# A minibinder against an Actinomadura DUF4304 protein

The target is a DUF4304 domain-containing protein from Actinomadura, possibly a single domain of it.

Target sequence: MLKDQIAPALREMGFRGSGQTYSLDVPDHWAMIGFQRSYWAAPDVISFTINVLAFSKADWDQRREQRSHLPEQPNPNRYYAPNVLWQHRIGHLLPPKPRDVWWQLKDGEPTEVVAREVIAGVRDHVLPAIRQQTTP

Starting binder, 86 residues: MSEKEKELEEILKKMLKSAKRVIRDSDPETLKEIRKILKEGSSEQKKKLLKGLFRDMPDKKVEFVLKNAGKDFYDFLKVLFGLDDN

Here is the predicted structure of the unmutated complex.
Amino acid sequence: MLKDQIAPALREMGFRGSGQTYSLDVPDHWAMIGFQRSYWAAPDVISFTINVLAFSKADWDQRREQRSHLPEQPNPNRYYAPNVLWQHRIGHLLPPKPRDVWWQLKDGEPTEVVAREVIAGVRDHVLPAIRQQTTP
Amino acid sequence: MSEKEKELEEILKKMLKSAKRVIRDSDPETLKEIRKILKEGSSEQKKKLLKGLFRDMPDKKVEFVLKNAGKDFYDFLKVLFGLDDN
């Protein structure tokens, strides 16, 4: 349900994908976001955040040469140790200062405010951060 | 038991579940690198590792554990990931 509100906006921004992971077509780079649910939330609450990655395909392929089990396409919700690649939780990208951001969805409550905050966070902060990270 | 000790115990129970999930779902090379960082990593490398391992909970929960358990917490992780010489 929430994804029906967010997915169209992500597609308007140029993201492709569905479910938990979306990719942006950036030359020579993997640029992706992923939705990460928390198991910390109460039983009647879904809590989630957004993970962001942006790094060159050449750097990823070099890592794959050293670790043959790695997939061709990275997963923004996976930890890739050691983490020398650009990966962030969305809260680290939001003004006025980096913070840990998790959205809460309570059963039976409207989702429109959460959807708007997510869309704005991605549009206004994730996209610029990806572009900054992927600009030569 | 104090409220701080009760909160610490609750978080550690959840961390155990999360760490077991990481062990189950991670490839062998990722587990090898985790062990290497726990054994000989810098404080910064270890902090990044913890935030990655426990990415299914807010950072403030991880930081609370580091503040209140410190060395005992790292000893716990070493045992869990198979680094203890027991």

All structures here are computed, and each effect on binding is a judgement from the modelled interface rather than a measurement.

Binder residues I11, K14, M57, P58 and K61 gather around the target's loop residue W40, with P58 also meeting W102. Binder R55 hydrogen-bonds to target N51 and, through its backbone, to R89, which also forms a salt bridge with binder D59. Elsewhere, binder D27 and T30 engage target R67, and binder L49 rests against target Y79. Mutations always refer to the binder.

## 1. E33->D and R55->E

In silico, E33->D with R55->E should lower affinity. No reliable pose emerges. E33, in helix 2, only grazes target R67 and A81, whereas loop residue R55 bonds to two strand residues. An acid may suit that site poorly, though either mutation could be responsible.

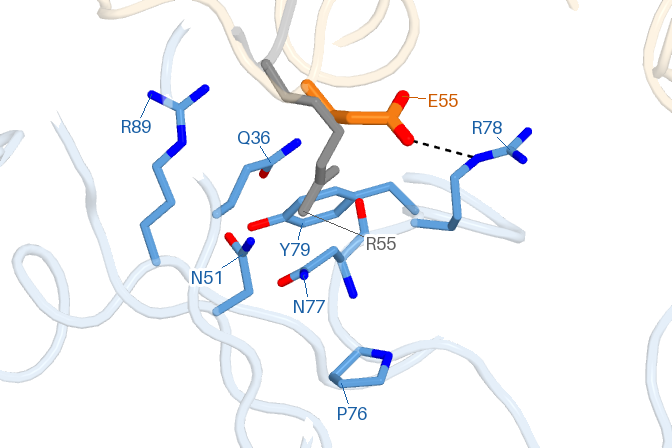
R55->E near target N51 and R89, with the old side chain gray, the new one orange and target residues blue. Dashes in these pictures mark polar contacts in a single prediction; the text counts only contacts that most of the models share.

## 2. D25->E and M57->F

Modelled with the target, the D25->E, M57->F variant seems about as strong a binder. In helix 1, E25 turns a glancing contact with target R78 into a backbone hydrogen bond. Loop residue F57 keeps target W40 and adds Y39. These extra contacts bring no clear gain, and neither mutation is kept.

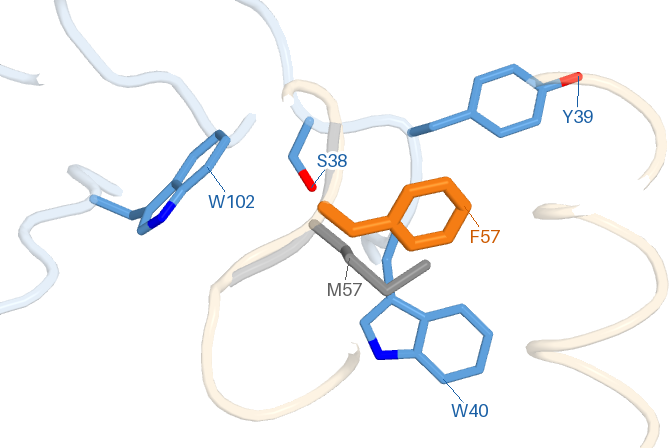
M57->F beside target Y39, W40 and W102.

## 3. R21->Y and D56->Y

Relative to the running best, R21->Y with D56->Y makes a poorer predicted binder. Its placement is uncertain. R21, in helix 1, originally brushes target Y39, and loop residue D56 skims Q36 through W40. A rigid ring might crowd that stretch, but these light contacts do not settle the cause.

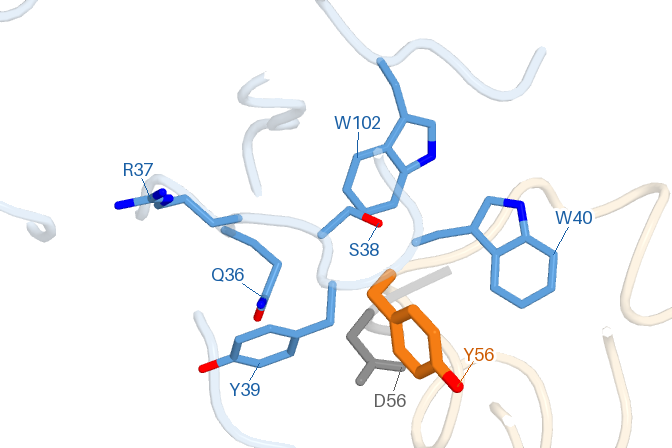
D56->Y laid onto the earlier pose, near target Q36, Y39 and W40.

## 4. L49->F and D56->Q

In the model, L49->F and D56->Q leave the binder about as sticky. In helix 3, F49 lies against target Y79 as leucine did, while Q56 settles onto target Q36 and Y39. Position 56 apparently does not need its charge.

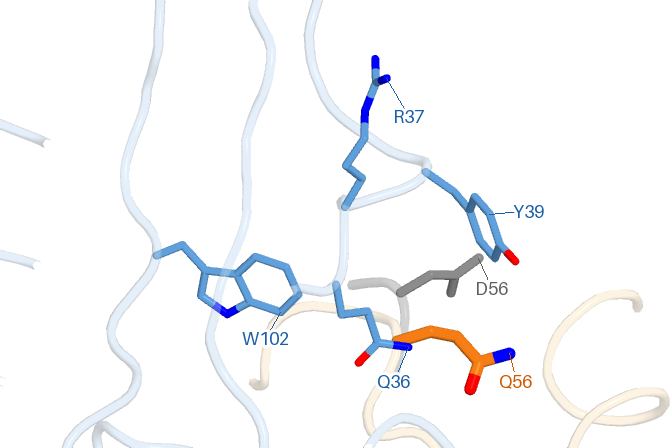
D56->Q beside target Q36, R37 and Y39.

## 5. E29->K and D56->T

Computationally, E29->K with D56->T should scarcely alter affinity. K29, in helix 2, gives up faint contacts with target Q66 and R67, and T56 stays as loosely engaged as aspartate. Neither original acid looks essential.

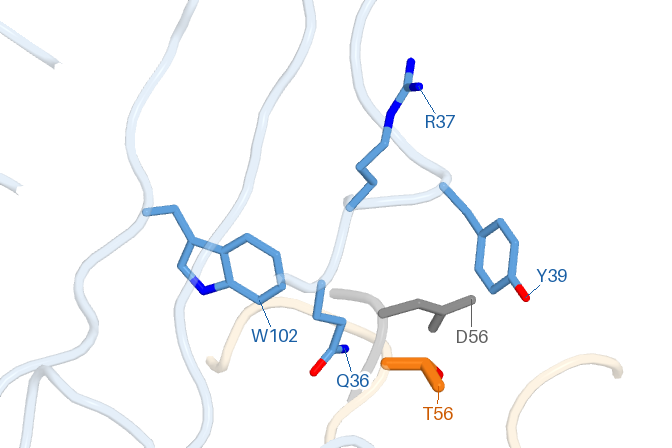
D56->T near target Q36, Y39 and W102.

## 6. R55->Q and P58->M

The modelled R55->Q, P58->M variant appears a much weaker binder. No dependable pose remains. Glutamine lacks the reach and charge of the arginine that bonded to target N51. Methionine replaces a proline that lay against target W40 and W102 and probably stiffened the binder's loop. Either loss could matter.

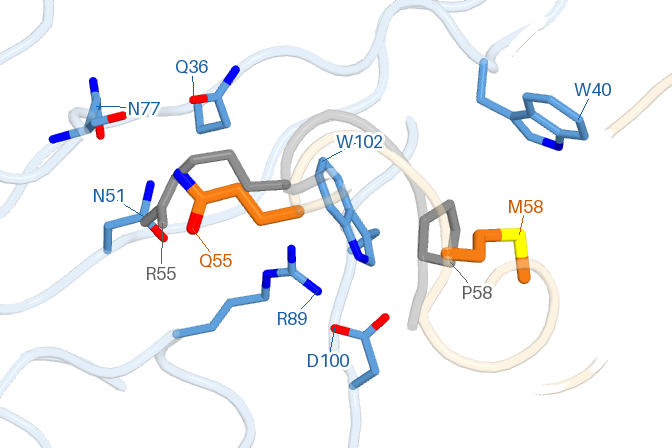
R55->Q and P58->M laid onto the earlier pose, near target N51, W40 and W102.

## 7. R21->L and R55->D

Against the running best, R21->L with R55->D is predicted to make a far poorer binder. The model cannot place it with confidence. R21 only skirts target Y39, so suspicion falls on losing R55 and its bond to target N51. Acidic and neutral replacements have both fared badly there, though always alongside another mutation.

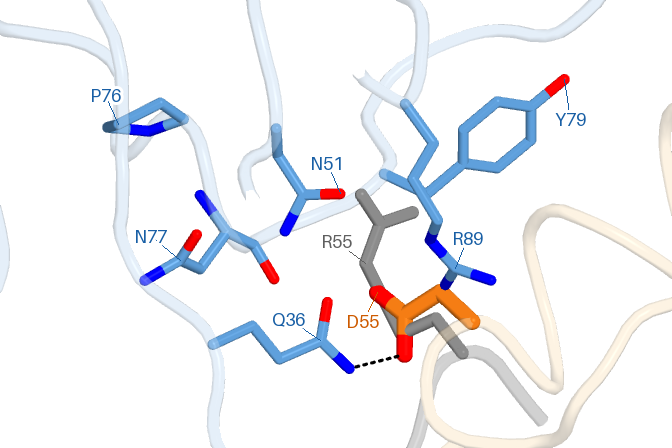
R55->D near target N51, P76 and R89.

## 8. T30->L and D59->F

In the prediction, T30->L and D59->F render the binder less sticky. The pose is unresolved. Leucine cannot supply the hydroxyl with which T30, in helix 2, bonds to target R67. Phenylalanine cannot reproduce the salt bridge from D59, in helix 4, to target R89. Removing these polar partners plausibly explains the decline.

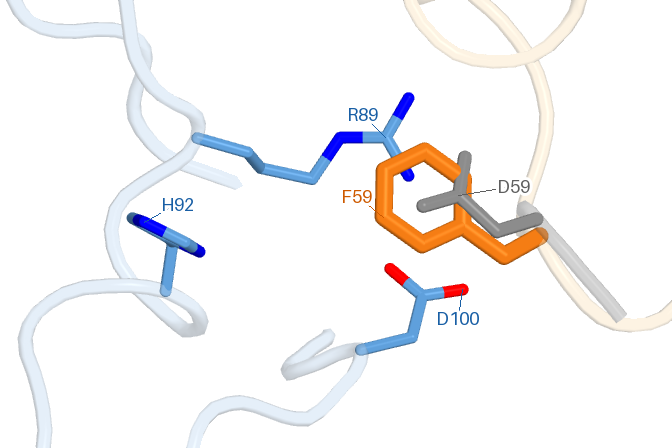
D59->F near target R89, H92 and D100.

## 9. R21->F and L49->T

In silico, R21->F with L49->T should leave affinity roughly unchanged. F21 grazes target R78, and the smaller T49 loosens its contact with Y79. New hydrogen bonds from binder K14, T30 and D56 may compensate. Tolerance of a ring at 21 tentatively points to D56->Y as the problem in design 3.

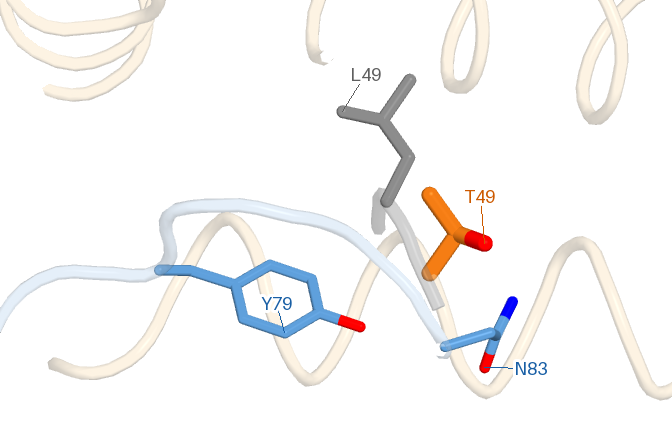
L49->T near target Y79 and N83.

## 10. E29->M and I37->W

Modelled in complex, the E29->M, I37->W variant seems a weaker binder. It finds no settled pose. E29 only brushes target Q66 and R67, and I37 has no lasting target contact, so the contacts offer little explanation. Bulky tryptophan might disturb the packing of helix 2.

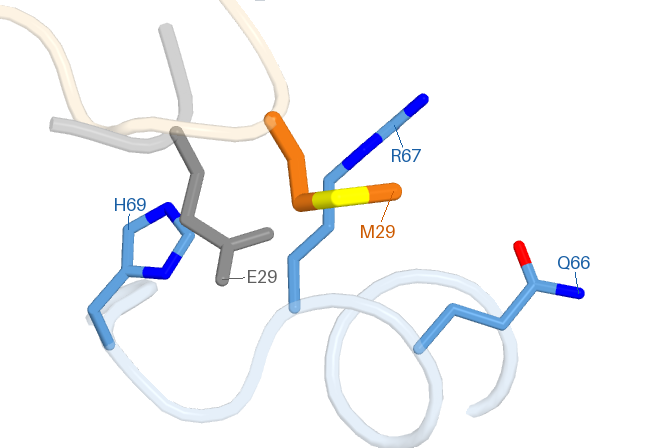
E29->M near target Q66, R67 and H69.

## 11. I37->T and L49->K

Relative to the running best, I37->T with L49->K gives a roughly equivalent predicted binder. T37 still has no steady partner on the target, while K49 trades packing against target Y79 for a hydrogen bond to it. Tyrosine offers both a ring and a hydroxyl, which may explain this site's tolerance.

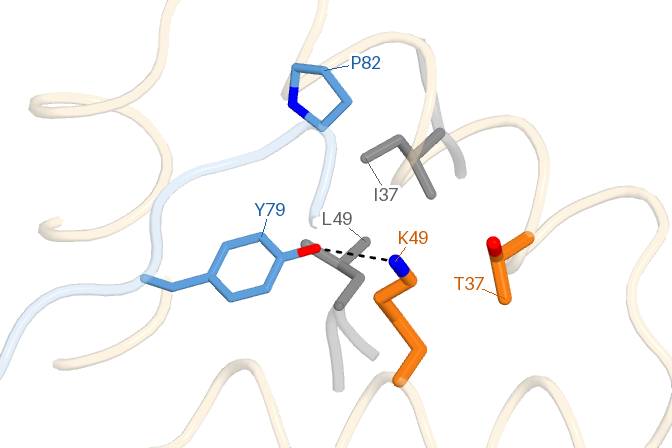
L49->K and I37->T with target Y79 and P82.

## 12. E33->D and D59->L

In the model, E33->D and D59->L make the binder less sticky. Its position becomes uncertain. Leucine removes the acid paired with target R89, echoing design 8. However, shortening E33 near target R67 and A81 also featured in design 1, so the blame cannot be assigned.

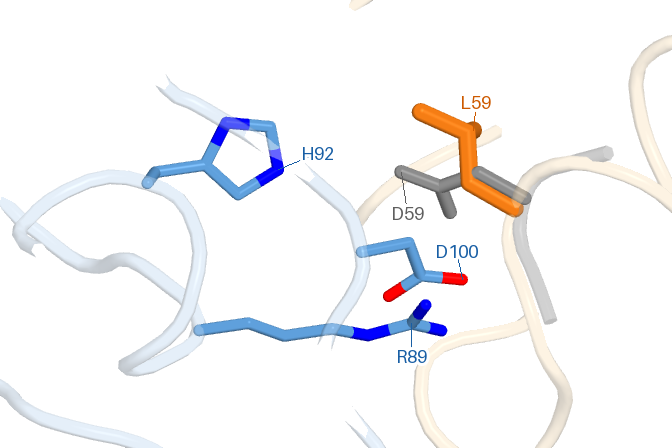
D59->L near target R89, H92 and D100.

## 13. K14->Y and D59->E

Computationally, K14->Y with D59->E should raise affinity greatly. In helix 1, Y14 lies against both target Y39 and W40, where lysine met only W40. E59 exchanges the R89 salt bridge for a hydrogen bond to target H92, keeping its backbone bond to D100 despite their like charges. Binder R55 also gains contact with target N77.

Broader aromatic packing and a longer acid are both plausible contributors, and the original bridge appears dispensable. Both mutations enter the new running best.

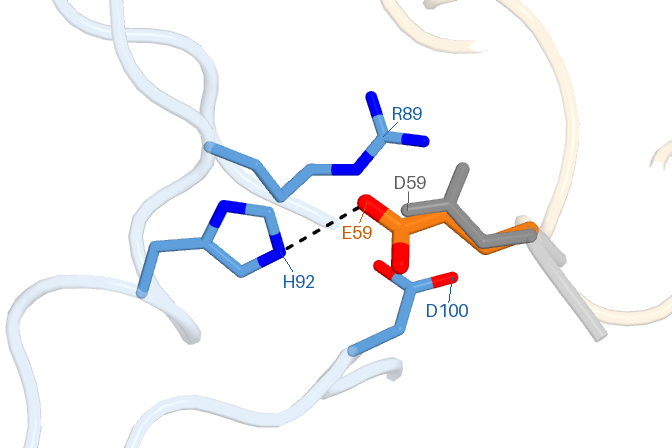
D59->E beside target R89, H92 and D100.

## 14. M57->F and P58->A

The modelled M57->F, P58->A variant appears a much weaker binder. No trustworthy pose survives. In the running best, both loop residues touch target W40, M57 bonds through its backbone to R89, and P58 meets W102. M57->F was tolerated in design 2, making the lost proline the likelier cause, although the background has since changed.

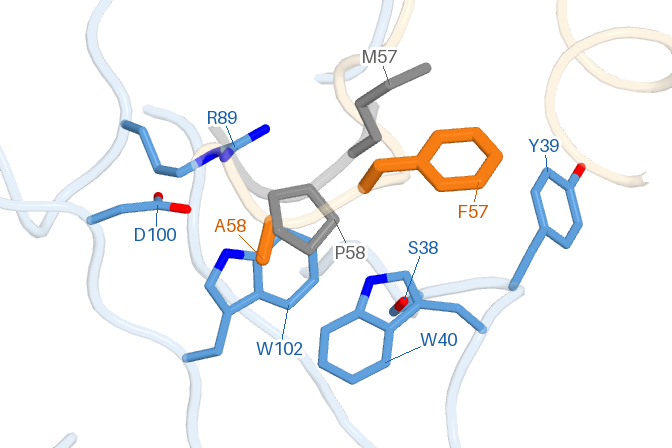
P58->A and M57->F near target W40, R89 and W102.

## 15. D25->E and L83->K

Against the running best, D25->E with L83->K makes a better predicted binder. D25 only skims target H69, L70 and R78, whereas the longer E25 forms a salt bridge with R78. Nearby, binder P28 gains contact with target Q66, and T30 with Y79 and Y80, while D27 loses its packing on R67.

Position 83, in a loop, makes no steady target contact before or after. The bridge is therefore the readier explanation, though it was absent when D25->E appeared in design 2. Both mutations are carried forward.

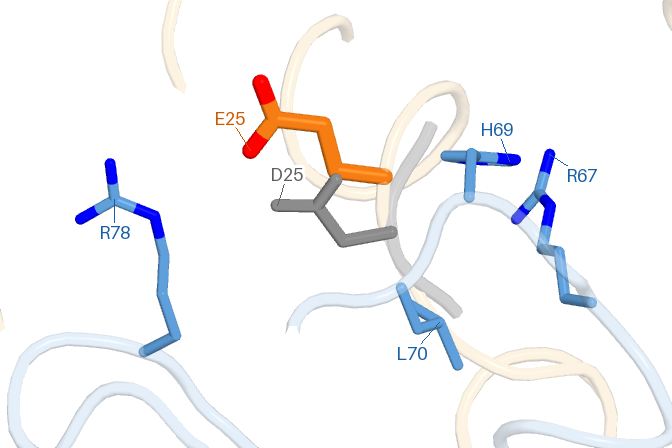
D25->E beside target H69, L70 and R78.

## 16. E25->D and E33->D

In the prediction, E25->D and E33->D render the binder far less sticky. D25 falls short of the bridge to target R78, and D33 loses the packing E33 now makes on target A81 and P82. Binder D27 and P28 also lose packing against target R63, Q66 and R67. Both charges are preserved, which suggests that reach matters at one or both positions.

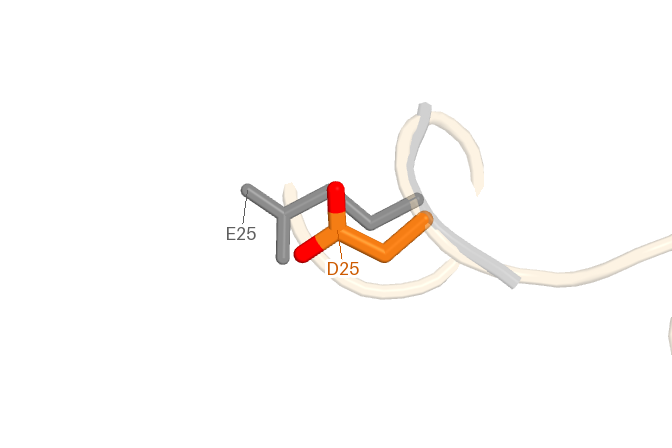
E25->D with the old binder laid onto the new pose, and no target residue close enough to be drawn.

## What the target asks of a binder

The best overall is design 15, carrying K14->Y, D25->E, D59->E and L83->K. Its interface is modelled confidently, and it is predicted to bind far better than the start.

Final sequence: MSEKEKELEEILKYMLKSAKRVIRESDPETLKEIRKILKEGSSEQKKKLLKGLFRDMPEKKVEFVLKNAGKDFYDFLKVLFGKDDN

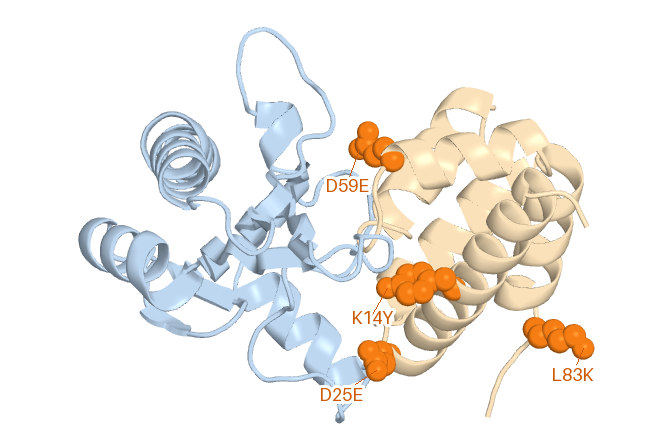
The final complex, with the target pale blue, the binder pale orange and side chains that differ from the start as orange spheres.

The predictions favor covering the target's Y39, W40 and W102 with aromatic and nonpolar groups, here binder I11, Y14, M57 and P58. They favor arginine at binder position 55, which finally lies against target N51, N77, R78, Y79 and Q87 and hydrogen-bonds to the backbone of P76.

They also favor glutamate's length: binder E25 reaches target R78, E33 reaches A81 and P82, and E59 reaches H92. Binder D27 and T30 supply polar partners for target R63. Position 49 accepts varied chemistry, and 56 accepts glutamine or threonine.

Since mutations came in pairs, individual effects remain inferences. With that caution, the predictions argue against replacing R55 or P58, shortening the glutamates, putting hydrophobic side chains at 30 or 59, and placing large rings at 37 or 56.